Interviewer: The target is shikimate kinase from Nardonella.

Target sequence: MILKNSKNNIFIIGPTGVGKSTIGYNLSNKLNKKFFDSDKELEKYFNMNINNIFKKNGEKKFRFFEKKIINNILKEKNIILSTGGGSIENKYIRNLLSNNGIVIYLMANIKTQLTRLNNFNDRPLLINKNKYEKENILKKLDNIRNELYNSISDIIIDTNKKNIDEIIDNILNILNINNFIIKNHENNKC

Starting minibinder: NEEIKEIADFLISASGIDPKARGKYFKEALEKVEKLGPKNFDEAFDKVEKAVREAKLEYLKSLKQ

Co-folded model of the target and the binder:
């Protein structure tokens, strides 16, 4: 705990559409940290949107580049980083996040995921799928990923039936109570 | 060279084989790809993926003897 908190990094993980980047950006302003979104960094590197990167390269090459981008971001300290929903399927990425900062898992059930994903046609696995097909795909992804999110998370936030402001306030309260915040690095709480 | 190693480390890790068991099979396969001198990332990735897959098969066959 002490070594992983020494860099003052916060990582936000969870299913696509749960608001990781919006929450991360707002937190970064409140906590005076630099914000990164790994999907946006990938888009800058390739000069194309994330869905086209995935479609053009396939999953294996995408995960390779995702790992590279995250490694580069982690050269910095005192950051907030949000990662794509599938990033934790890569063991290398899981170890990077769990060893280099406090991991916040934004949890959402399938109903919440469906509601928050506006017009899912912008996702490679959800393009041209009807509602029932999308639900089935999201269930399969949850079956693979939920255990992985849990395995590296330090803080779990239930986002169901909550707006962005409520989620941010909840995170800030947990961080303050547990002394995970920047100012007190000798604190022994996890 | 460096890129080829990086791709290989990633793919071997994803394959579930212990990196410490990389041995002769994986090293020789990677040297072969380096000698071919792939011209871009896609060619390098595809050649390394093939080499790793073939080396994995040979390694697994050696364990079943």

Designer: All structures here are computed, and each outcome reflects a prediction about the interface, not a measured affinity.

Interviewer: What does E6H do to the binder?

Designer: Predicted affinity falls. Binder E6, on helix 1, lies against target F64 and forms a salt bridge with target K68. With histidine, the binder has no reliable placement. Losing the negative charge beside a lysine is a plausible cause. The starting design remains the baseline.

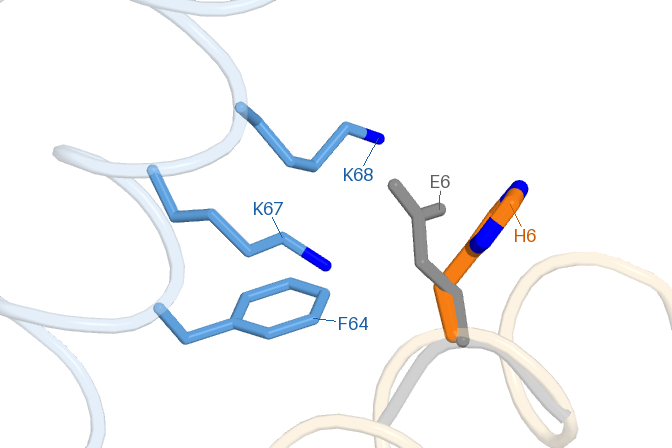
E6H overlaid on the earlier pose near target F64, K67 and K68, with the old side chain gray, the new one orange and target residues blue. Throughout, dashed lines are the polar contacts of just the one model drawn; the discussion ignores those that don't recur across predictions.

Interviewer: And E6K+Q65K?

Designer: The pair is predicted to weaken binding, and the pose is uncertain. Lysine at binder position 6 could repel its former partner, target K68. Binder Q65, in a loop, has no consistent target contact to lose, so I suspect the charge reversal, though the mutations aren't tested apart.

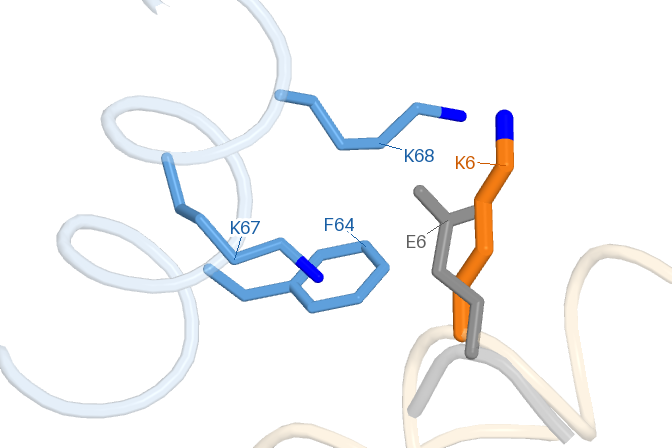
E6K overlaid on the earlier pose beside target F64, K67 and K68.

Interviewer: How does E6D+A14D fare?

Designer: It brings a large predicted gain and becomes the baseline. The shorter D6 keeps both the charge and the contact with target F64, but its salt bridge goes to K67 instead of K68. Further along helix 1, where alanine made no lasting contact, D14 hydrogen-bonds to target N90 and the backbone of K91. Binder F10 also gains contact with N90. The helix may be better anchored, but neither mutation can take the credit alone.

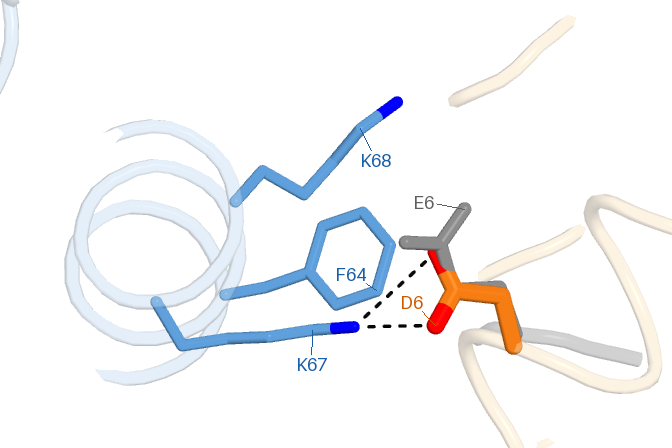
E6D with target F64, K67 and K68.

Interviewer: What about S13T?

Designer: Predicted affinity rises, so T13 joins the baseline. Serine and threonine both rest against target Y92 from helix 1. Threonine's extra methyl group may fit the aromatic ring more snugly, though the contact partner is unchanged.

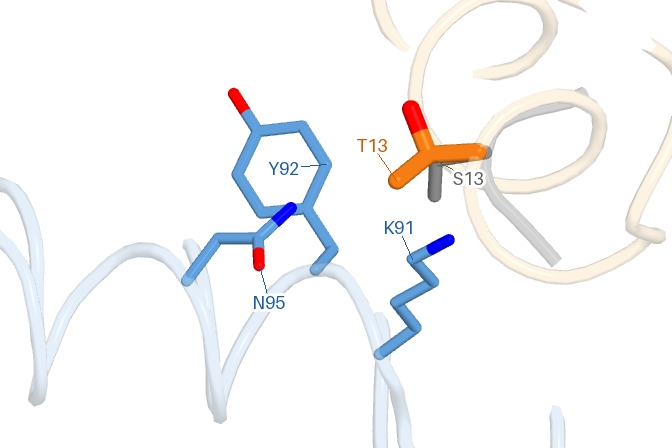
S13T near target K91, Y92 and N95.

Interviewer: What happens with A8L?

Designer: It is expected to enhance affinity greatly, and it is carried forward. The contacts don't explain this, since neither alanine nor leucine at this helix 1 position consistently touches the target. Leucine might improve the binder's own packing, but that is conjecture.

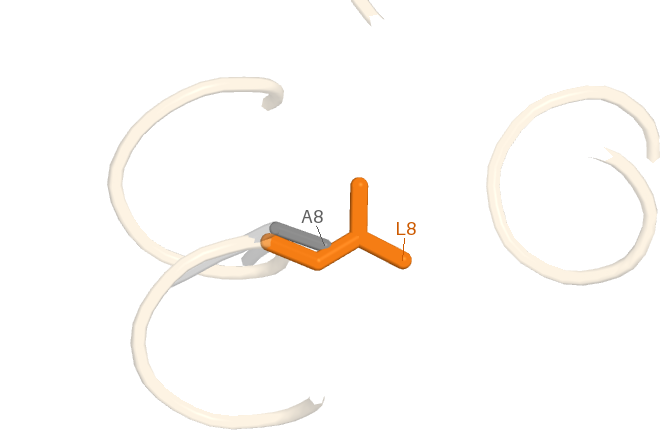
A8L, with no target residue close enough to draw.

Interviewer: On helix 3, what comes of F41Y+D46A?

Designer: A large predicted loss. Binder F41 nestles against target K61, F64 and F65, whereas tyrosine keeps only the phenylalanines. Alanine at 46 also gives up the aspartate's salt bridge to K61. Both mutations loosen the hold on that lysine, and the added hydroxyl may suit a greasy patch poorly, but this design can't separate their effects.

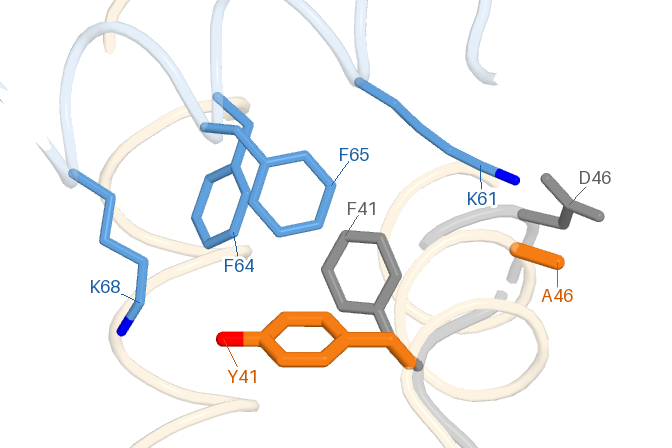
F41Y+D46A with target K61, F64, F65 and K68.

Interviewer: And E49R?

Designer: Predicted affinity falls sharply. Binder E49, on helix 3, pairs with target K60, and arginine would put like charges together there. The binder takes a different pose, where R49 forms a salt bridge with target D154 and a hydrogen bond to the G101 backbone, while sitting near the positive K7. Those new contacts evidently don't make up for the original arrangement.

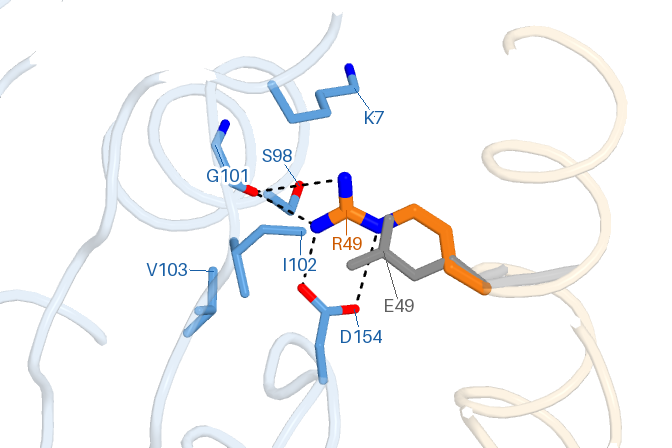
E49R near target K7, G101 and D154, with the old binder overlaid on the variant's pose.

Interviewer: What does D46E do?

Designer: Predicted affinity is essentially unchanged, and the baseline keeps D46. The longer glutamate loses the salt bridge to target K61 and finds no regular partner. That bridge therefore seems dispensable, at least while the charge remains, perhaps because binder D42 also pairs with K61.

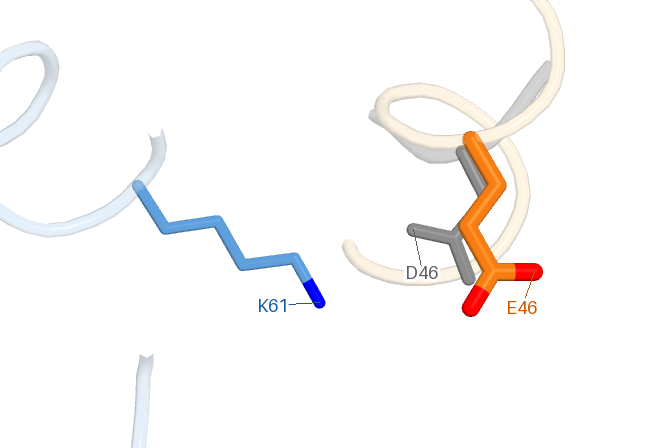
D46E beside target K61.

Interviewer: Back on helix 1, how about F10W?

Designer: It is predicted to weaken binding greatly. In the baseline, F10 sits among target R63, F64, K67, N90 and Y92. Tryptophan yields no dependable pose, and I infer that its larger double ring doesn't fit that space.

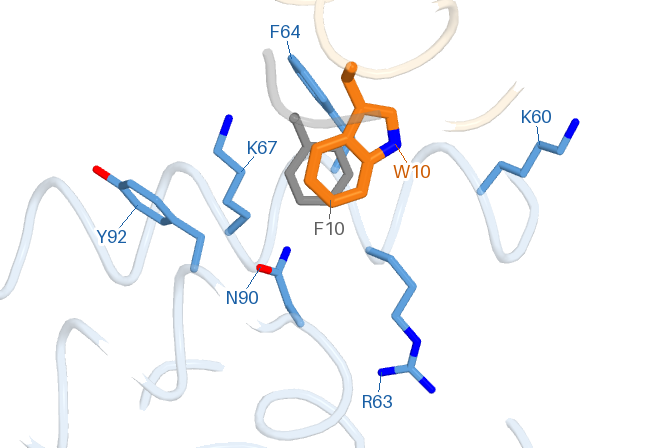
F10W among target K60, R63, F64, K67, N90 and Y92.

Interviewer: And E49L?

Designer: The predicted loss is large, with no settled placement for the binder. Leucine can't reproduce the glutamate's salt bridge to target K60. Since it is neutral, the trouble at this position seems to go beyond repulsion: removing the acid appears to be enough.

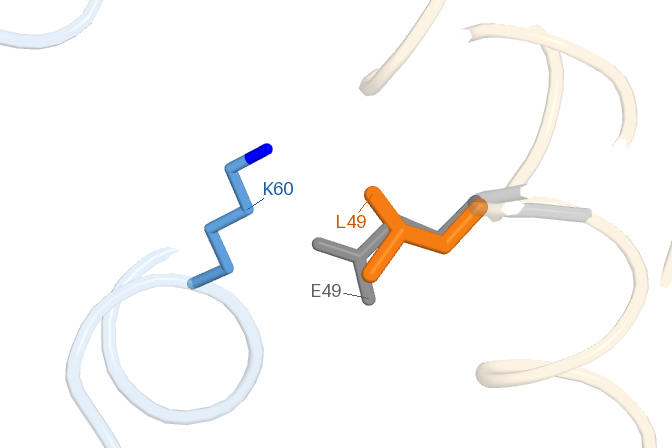
E49L overlaid on the earlier pose beside target K60.

Interviewer: What do you see for D9Y+F45L?

Designer: Together they are expected to reduce affinity markedly, and the pose becomes unreliable. Binder D9, on helix 1, only grazes target Y92, while F45, on helix 3, lies against K60, K61 and F64. Leucine may not cover that surface as a flat ring does, but the bulky tyrosine at 9 could also be responsible.

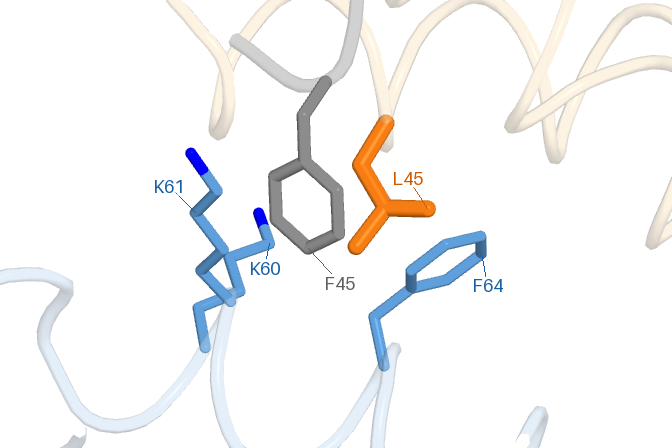
F45L with target K60, K61 and F64.

Interviewer: How does F10K turn out?

Designer: Predicted affinity drops steeply, and no clear pose emerges. Lysine removes the ring that meets target F64 and Y92 and brings a positive charge toward R63 and K67. Lost packing and repulsion could both contribute.

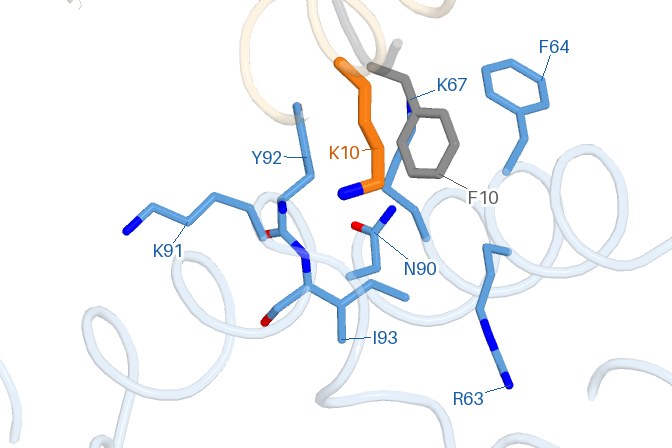
F10K overlaid on the earlier pose near target R63, F64, K67, N90 and Y92.

Interviewer: And E49K?

Designer: This is predicted to weaken binding substantially, leaving the binder's placement in doubt. A lysine replaces the acid that pairs with target K60. Arginine, leucine and lysine all lack that negative charge, which is the simplest explanation for their shared outcome.

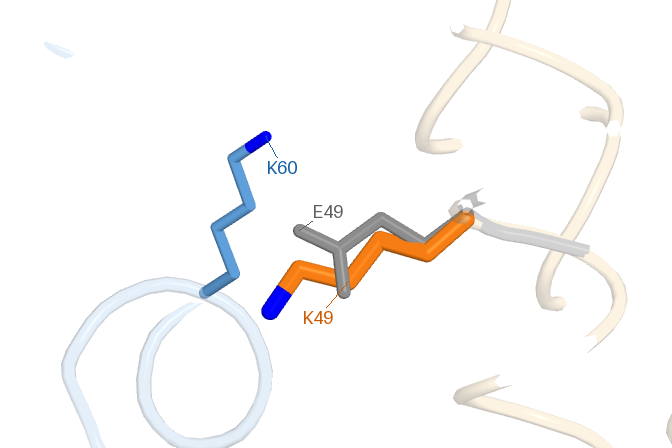
E49K overlaid on the earlier pose beside target K60.

Interviewer: What about D6P+F10Y?

Designer: A large predicted loss, without a trustworthy pose. Proline removes binder D6's salt bridge to target K67 and, lacking a backbone amide hydrogen, could distort helix 1. Tyrosine adds a hydroxyl to the closely surrounded ring at 10. This design alone can't apportion the loss.

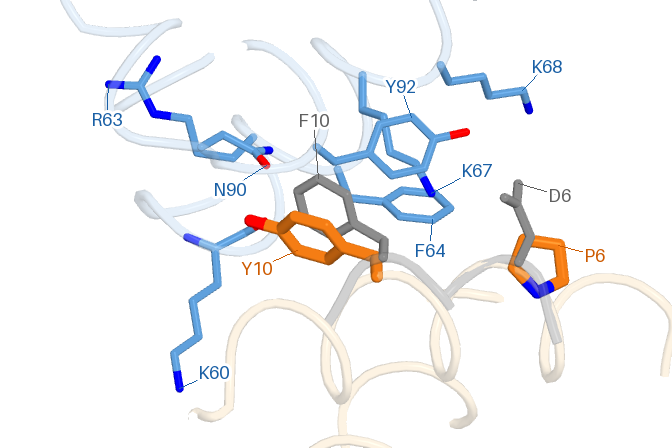
D6P+F10Y with target R63, F64, K67, K68, N90 and Y92.

Interviewer: What is the result of D6W?

Designer: Predicted affinity falls a long way. Where aspartate touches target F64 and pairs with K67, tryptophan merely brushes both. Its bulk buys little packing and the salt bridge is gone. Like the histidine and lysine designs, this suggests that position 6 needs an acid.

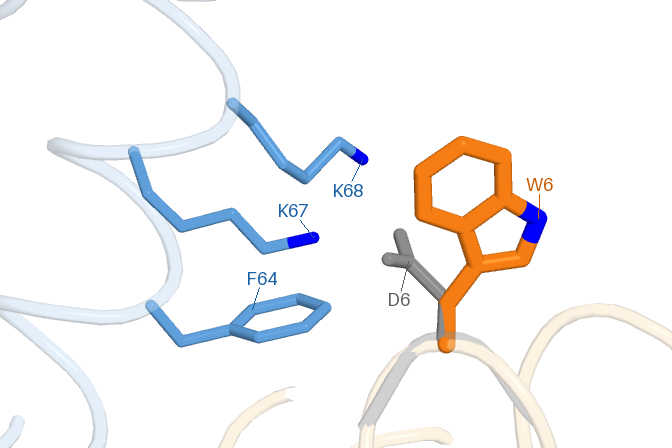
D6W with target F64, K67 and K68.

Interviewer: And F10Y by itself?

Designer: It is expected to reduce affinity greatly. Y10 forms hydrogen bonds to the backbone of target K60 and F64 and still touches R63, F64, K67 and N90. However, it loses Y92, and binder D14 no longer rests against N90. Accommodating the hydroxyl may shift helix 1, costing more than the hydrogen bonds return. The earlier pairing could thus have suffered even without proline.

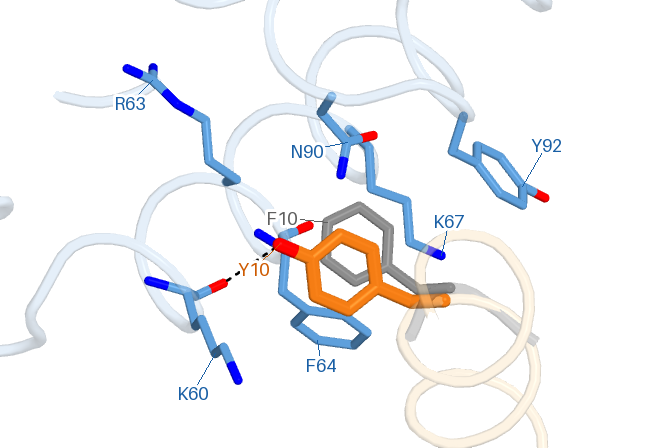
F10Y among target K60, R63, F64, K67, N90 and Y92.

Interviewer: Which design comes out best overall?

Designer: The one carrying E6D+A8L+S13T+A14D. It shows a large predicted gain over the start, and its interface is modelled with confidence.

Final sequence: NEEIKDILDFLITDSGIDPKARGKYFKEALEKVEKLGPKNFDEAFDKVEKAVREAKLEYLKSLKQ

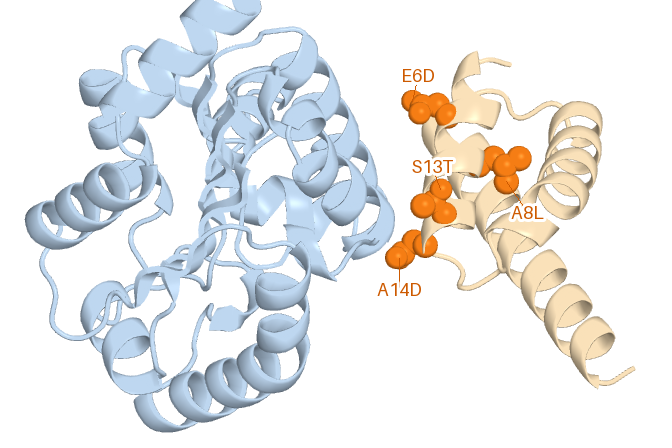
The whole final complex, with the target pale blue, the binder pale orange and side chains that differ from the start as orange spheres.

Interviewer: What does this target want from a binder?

Designer: The predictions favor a hydrophobic center edged with acids. Binder I7, F10, F41 and F45 gather around target F64. Position 10 prefers phenylalanine to tryptophan, tyrosine or lysine. Phenylalanine is also the safer choice at 41 and 45, though those change only alongside other mutations, and I7 is untested.

Around that center, the predictions favor acids facing the target's lysines, especially binder D6 for K67 and E49 for K60. Binder D42 and D46 pair with K61, with glutamate tolerated at 46. Binder T13 and D14 extend the interface to target N90, K91 and Y92, although D14's contribution isn't isolated. Leucine at binder position 8 is favored without any steady contact.

Avoid neutral or positive replacements at 6 and 49, and avoid enlarging the ring at 10, even when that adds hydrogen bonds.